Trying substitutions in a nanobody against a DUF2750 protein

The target is a DUF2750 domain-containing protein from a Porticoccaceae bacterium.

Target sequence: MELLSDSFQENLDRLIVESLQLGCVWGLRDKSNNWAMVPSSLNNDIDVIPLWSAQKLASAVCNGQWNIYTPVAIDIEEFMDDWLPGMHSDLLLVGVNWNIDLQGEEIEPLDLLEEFEDELE

Starting nanobody, numbered sequentially along the chain: QVKLQESGGGLVQPGGSLRLSCASSVPVRDFRLMGWYRQAPGKQRELVAGIYRIGIIRYADSVKGRFTISRDDAKNTVFLQMNSLTTEDTAVYYCNAQLTWGDKITDYWGQGTQVTVSS

Co-folded model of the target and the binder:
Amino acid sequence: MELLSDSFQENLDRLIVESLQLGCVWGLRDKSNNWAMVPSSLNNDIDVIPLWSAQKLASAVCNGQWNIYTPVAIDIEEFMDDWLPGMHSDLLLVGVNWNIDLQGEEIEPLDLLEEFEDELE
Amino acid sequence: QVKLQESGGGLVQPGGSLRLSCASSVPVRDFRLMGWYRQAPGKQRELVAGIYRIGIIRYADSVKGRFTISRDDAKNTVFLQMNSLTTEDTAVYYCNAQLTWGDKITDYWGQGTQVTVSS
Repeated sequence: MELLSDSFQENLDRLIVESLQLGCVWGLRDKSNNWAMVPSSLNNDIDVIPLWSAQKLASAVCNGQWNIYTPVAIDIEEFMDDWLPGMHSDLLLVGVNWNIDLQGEEIEPLDLLEEFEDELE
Repeated sequence: QVKLQESGGGLVQPGGSLRLSCASSVPVRDFRLMGWYRQAPGKQRELVAGIYRIGIIRYADSVKGRFTISRDDAKNTVFLQMNSLTTEDTAVYYCNAQLTWGDKITDYWGQGTQVTVSS
């Protein structure tokens, strides 16, 4: 598994391409089945759900305070058809392939959906 | 007009359980986010738990594993099951719900219900 880049665009491209190739994106759930999320760095009223293109990338952040989380796959069709439109409606953001220090960028769900649709053209 | 009515508060011993209910005059499925805040004397109001319309749930770190939020669309009610209570959970618990209009978020609040954890 190749290490994540410092470039947002490269990490976004990986999220799109690898998730389509593998058929899923990866989030984190605790044992009560709650998804990991943090307040947006740009707007504290908005939550961000971090997602990864590979299980190993998601597993790498499951330490320290986040050792309560386990990677869980979200089917790519379900993600594009249900998650992204629903997250848009609920004013949620996607965290894009955050590194082991939980550093990374945020993207609007419909912008991400457009990127997925553009890749499938 | 959105109206939110809490119930289920009261006095309980440490280690005990309570279940709070929040009834809404508007379908609960219409809210972006609905849940619970609490305010202890001398402290700021803090988030306890929330449930997004799409079903994603958010908990404060201090209550994870002990509290469970749930939503019943047929009853227009959100519940907070509180287990393993400690004296630090003593507070007034407020129901909160959010509606959106475009990018604007509007909060609605109930009047609060007292939860007291005391031996």

Every structure and binding change here is a computational prediction, and none is an experimental observation.

Is p.Tyr52Glu an upgrade over the starting nanobody? Tyr52, in the binder's CDR2 loop, hydrogen-bonds to the target's Asp47 and rests against its Asp90 and Leu92. Prediction: no, it is a large downgrade. The model cannot place the variant on the target with confidence. Glutamate removes the aromatic ring and brings a negative charge near two aspartates, which probably repel it.

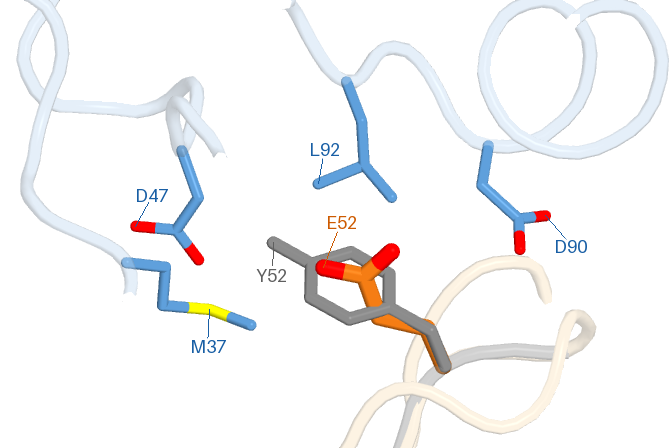
The p.Tyr52Glu variant laid onto the earlier pose near Met37, Asp47, Asp90 and Leu92, with the old side chain gray, the new one orange and target residues blue. In every panel, a dashed line is a polar contact in that particular model; only those that persist from model to model count as bonds in the text.

Suppose you could order p.Arg58Tyr: would it bind better or worse than the parent sequence, the best design so far? Arg58, also in CDR2, lies against the target's Met37 and forms a salt bridge with Asp47. Prediction: much worse. No reliable pose emerges. A neutral tyrosine cannot make the salt bridge, and its rigid ring may fit poorly where a flexible chain lay.

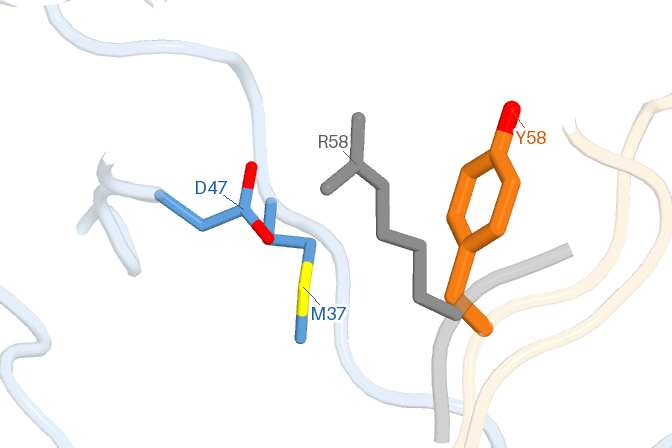
Close-up of p.Arg58Tyr with target residues Met37 and Asp47.

Does p.Tyr52Leu affect how the nanobody binds? This puts a neutral aliphatic group in place of the tyrosine that meets the target's Asp47, Asp90 and Leu92. Prediction: it seems to, and binding weakens greatly. Again the binding geometry is uncertain. Leucine adds no charge, so repulsion cannot be the whole story at this position. The tyrosine's hydroxyl, its flat ring or both appear to matter.

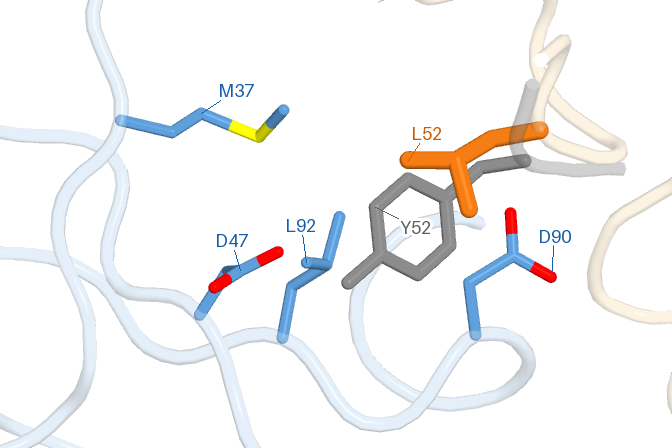
Close-up of p.Tyr52Leu with target residues Met37, Asp47, Asp90 and Leu92.

Is the interaction likely to be reinforced by p.Arg32Met? Arg32, in CDR1, leans on the target's Asp90 and Leu91 and hydrogen-bonds to their backbone. Prediction: no, it is likely undermined. Methionine touches the same residues but loses the hydrogen bonds. Elsewhere, the binder's Tyr52 gains contact with the target's Met37, while Arg53 loses a hydrogen bond to the target's Ser89. Packing alone apparently cannot replace arginine's polar tip.

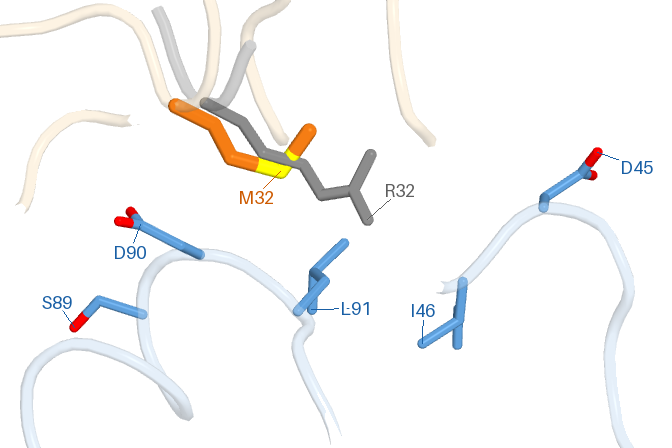
Close-up of p.Arg32Met with target residues Asp45, Ile46, Ser89, Asp90 and Leu91.

Does p.Arg53Lys make the nanobody less sticky toward the target? Arg53, in CDR2, hydrogen-bonds to both the side chain and backbone of the target's helical Ser89. It also forms a salt bridge with Asp90 and hydrogen-bonds to that residue through its own backbone. Prediction: yes, less sticky. Lysine keeps the bonds to the Ser89 side chain and to Asp90, but loses the salt bridge and the bond to the Ser89 backbone. Positive charge seems insufficient here, probably because arginine's broad guanidinium group can engage several partners more easily than lysine's amine can.

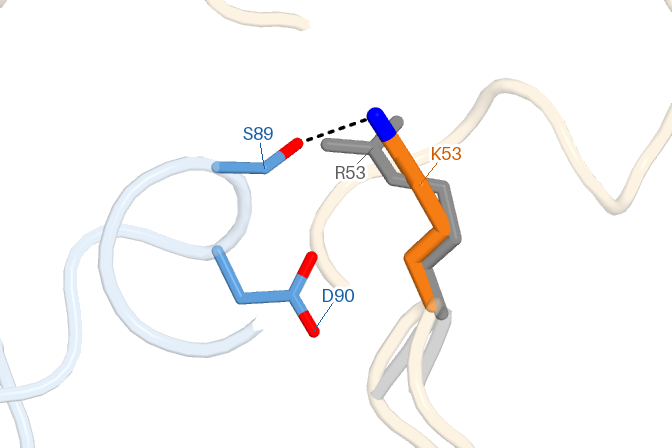
Close-up of p.Arg53Lys with target residues Ser89 and Asp90.

Is p.Ile54Asn an upgrade over the parent sequence? Ile54, in CDR2, sits against Gly86, Met87 and Asp90 of the target helix, and its backbone hydrogen-bonds to Asp90. Prediction: no, it is a steep downgrade. The variant has no dependable pose. The surface around Gly86 and Met87 is largely nonpolar, so a short polar amide probably gives up hydrophobic contact without finding a partner of its own.

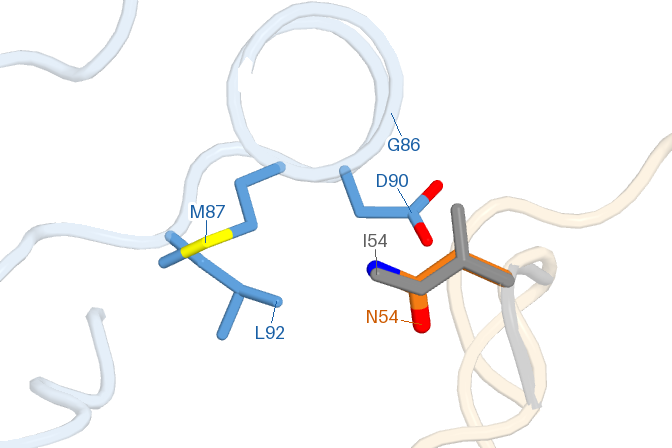
The p.Ile54Asn variant laid onto the earlier pose near target residues Gly86, Met87, Asp90 and Leu92.

If you ordered p.Tyr52Arg, should you expect better or worse binding? The tyrosine being replaced touches the target's Leu92 and its acidic Asp47 and Asp90. Prediction: far worse. The model settles on no convincing complex. Arginine complements the nearby charges on paper, but the site seems to depend more on tyrosine's shape and the placement of its hydroxyl.

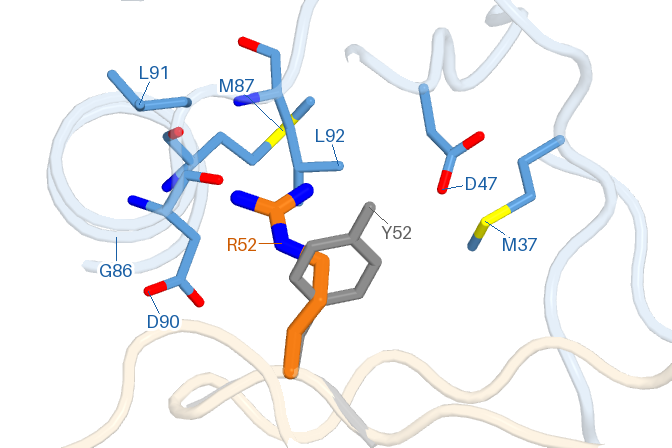
The p.Tyr52Arg variant laid onto the earlier pose near target residues Met37, Asp47, Gly86, Met87, Asp90, Leu91 and Leu92.

Does p.Ile54Met change how the nanobody binds? The branched isoleucine covers the target's Gly86, Met87 and Asp90, with a backbone hydrogen bond to the last. Prediction: it seems to, and binding improves greatly. Methionine preserves all of this and also reaches the target's Trp83. Its longer, flexible chain probably covers more of the hydrophobic face of the helix, which fits the poor showing of the short, polar asparagine. Met54 joins the parent sequence.

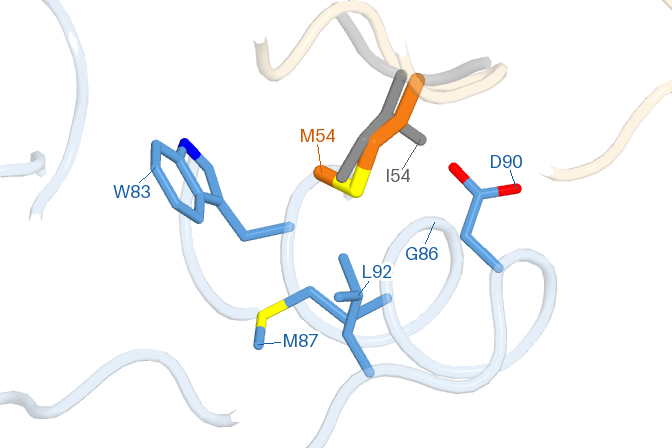
Close-up of p.Ile54Met with target residues Trp83, Gly86, Met87, Asp90 and Leu92.

Is p.Ile56Leu likely to reinforce the interaction? In the new parent sequence, Ile56 of CDR2 nestles against the target's Trp35 and Trp83. Prediction: yes, it is likely reinforced. Leucine touches the same tryptophans, so the contacts do not explain the gain. Moving the branch point one carbon outward may simply give a more comfortable fit against the rings. Leu56 is carried forward alongside Met54.

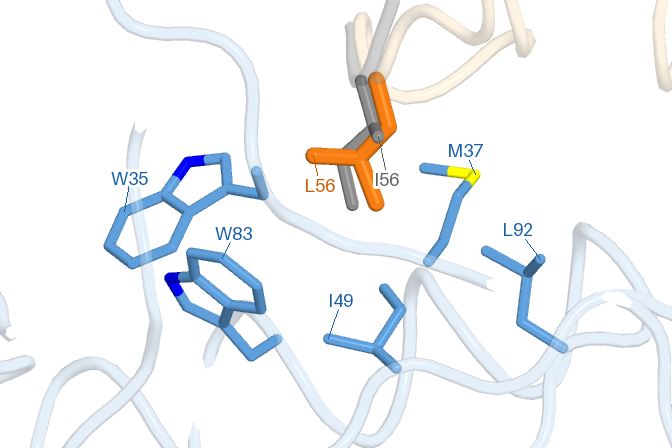
Close-up of p.Ile56Leu with target residues Trp35, Met37, Ile49, Trp83 and Leu92.

With p.Arg53Pro, does the nanobody become less sticky? Arg53 still holds the target's Ser89 and Asp90 through hydrogen bonds and a salt bridge. Prediction: yes, much less sticky. Proline merely rests against Asp90, and a new hydrogen bond from the binder's Arg32 to the backbone of the target's Asp45 does not make up the difference. Proline has neither a charged tip nor a backbone NH to donate, which likely explains why it loses even the bonds that lysine kept.

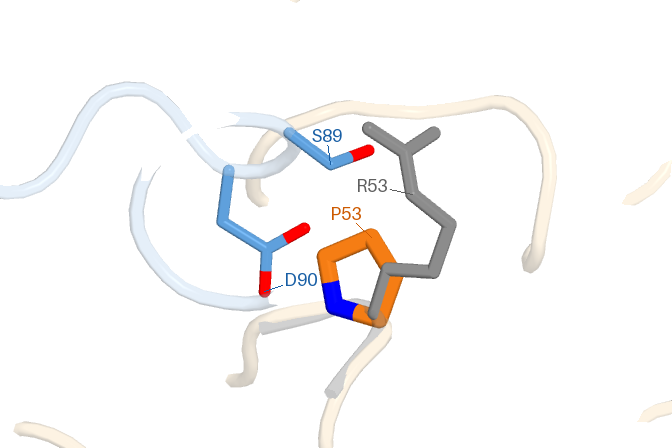
Close-up of p.Arg53Pro with target residues Ser89 and Asp90.

Is p.Arg58Trp an upgrade over the parent sequence? Arg58 continues to lie along the target's Met37 and pair with Asp47. Prediction: no, it is a major downgrade. Tryptophan keeps contact with Met37, but the salt bridge is gone. Taken with the tyrosine trial, this suggests that an aromatic surface is no substitute for a positive charge facing Asp47.

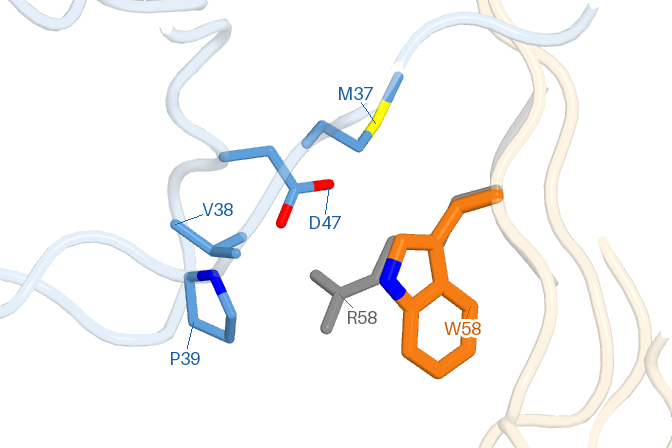
Close-up of p.Arg58Trp with target residues Met37, Val38, Pro39 and Asp47.

Would an order for p.Ile57Val get you a better or a worse binder? Ile57, in CDR2, only grazes the target's Asn34 and Met37. Prediction: neither, binding is about the same. The smaller valine settles against Asn34 with no apparent benefit, probably because this position lies at the margin of the interface. The parent sequence keeps Ile57.

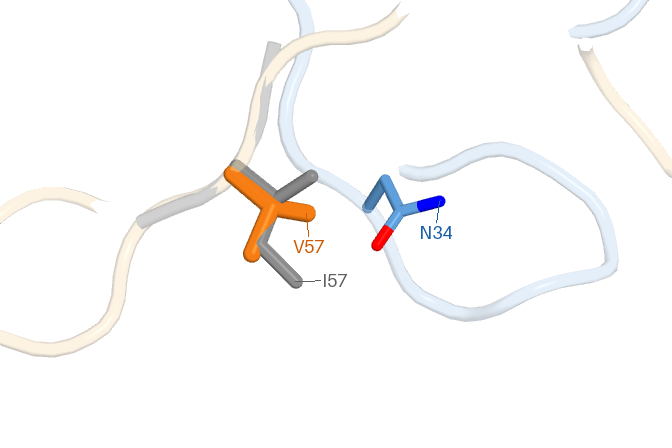
Close-up of p.Ile57Val with target residue Asn34.

Does p.Tyr52Leu affect binding now that Met54 and Leu56 are in place? Tyr52 still hydrogen-bonds to the target's Asp47 and touches Asp90 and Leu92. Prediction: it seems to, and binding weakens sharply. As before, no trustworthy pose is found. The neighboring substitutions apparently cannot compensate for losing the tyrosine.

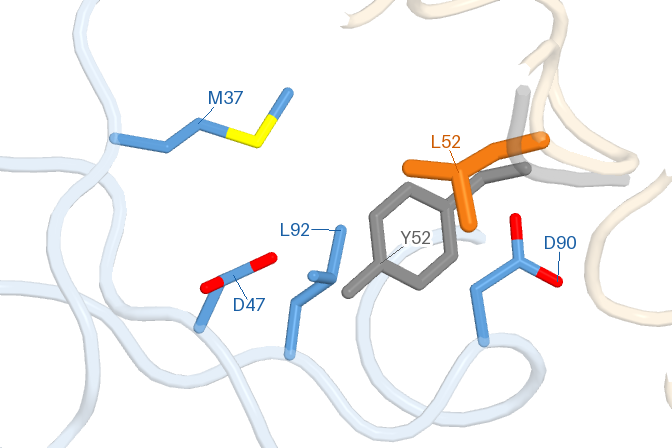
Close-up of p.Tyr52Leu with target residues Met37, Asp47, Asp90 and Leu92.

Is the interaction likely to be reinforced by p.Arg58Lys? Arg58 contacts the target's Met37 and Asp47, and has a salt bridge with the latter. Prediction: yes, it is likely reinforced. Lysine keeps the salt bridge and the Met37 contact, though it no longer packs against Asp47. Nearby, the binder's Leu56 gains contact with the target's Ile49. Unlike the aromatics, lysine preserves the charge, and its slimmer tip may let the loop settle more snugly. The same exchange was unfavorable at position 53, where it cost a salt bridge. Lys58 joins the parent sequence.

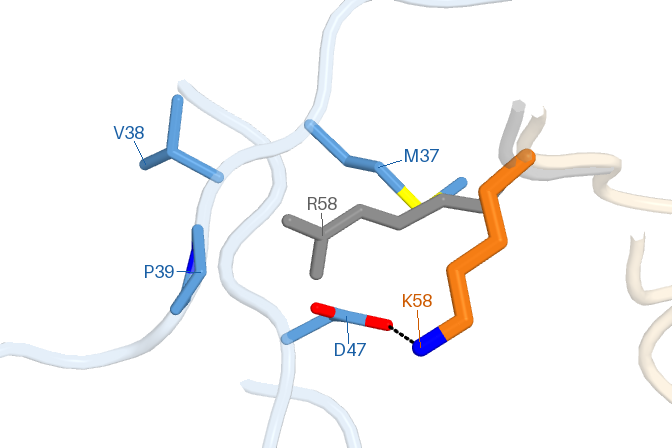
Close-up of p.Arg58Lys with target residues Met37, Val38, Pro39 and Asp47.

Does p.Tyr52Glu make this updated nanobody less sticky? With Met54, Leu56 and Lys58 present, Tyr52 retains its hydrogen bond to the target's Asp47 and its contacts with Asp90 and Leu92. Prediction: yes, far less sticky. The nanobody adopts a different pose, in which Glu52 makes no consistent contact with the target. This suggests that the tyrosine helps fix the orientation of the whole binder.

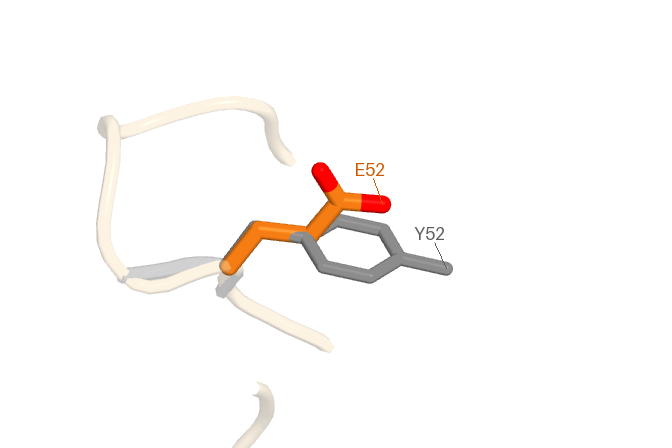
For p.Tyr52Glu, the old binder is laid onto the new pose, with no target residue close enough to be drawn.

Is p.Ile57Lys an upgrade over the parent sequence? Ile57 makes only glancing contact with the target's Asn34 and Met37. Prediction: no, it is a sideways move. Lysine brushes the same residues just as lightly. As with valine, the side chain probably contributes too little for its identity to matter much, and Ile57 stays.

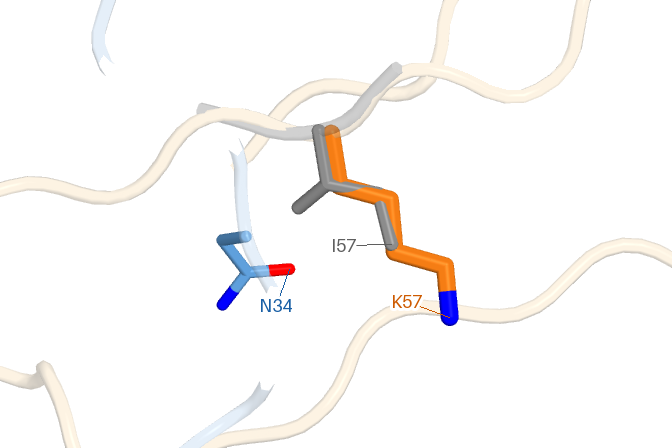
Close-up of p.Ile57Lys with target residue Asn34.

The best design overall combines p.Ile54Met, p.Ile56Leu and p.Arg58Lys. It is predicted to bind far better than the starting nanobody, and its interface is modelled with confidence.

Final sequence: QVKLQESGGGLVQPGGSLRLSCASSVPVRDFRLMGWYRQAPGKQRELVAGIYRMGLIKYADSVKGRFTISRDDAKNTVFLQMNSLTTEDTAVYYCNAQLTWGDKITDYWGQGTQVTVSS

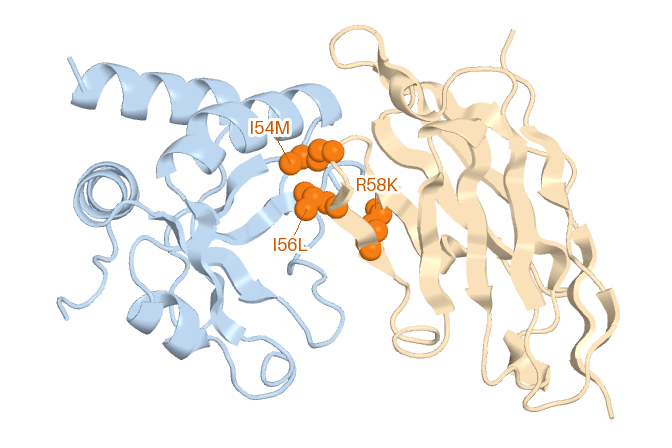
The whole final complex, with the target pale blue, the binder pale orange and the side chains that differ from the start shown as orange spheres.

For this target, the predictions favor a CDR2 that combines well-placed polar groups with a hydrophobic patch. On the polar side, they favor tyrosine at binder position 52, bonded to the target's Asp47, and arginine at 53, holding Ser89 and Asp90. Position 58 does best with a flexible positive side chain facing Asp47, with lysine ahead of arginine. In CDR1, arginine at 32 supplies hydrogen bonds to the target backbone at Asp45, Asp90 and Leu91.

On the hydrophobic side, the predictions favor methionine at 54, reaching along the target helix to Trp83, and leucine at 56, against Trp35, Ile49 and Trp83. The binder's Thr100 and Ile105, in CDR3, touch the target's Leu91 but were never varied. Position 57 tolerates valine or lysine with little predicted change.

The substitutions to avoid, by these predictions, are glutamate, leucine or arginine at 52, lysine and especially proline at 53, polar asparagine at 54, aromatic tyrosine or tryptophan at 58, and methionine at 32.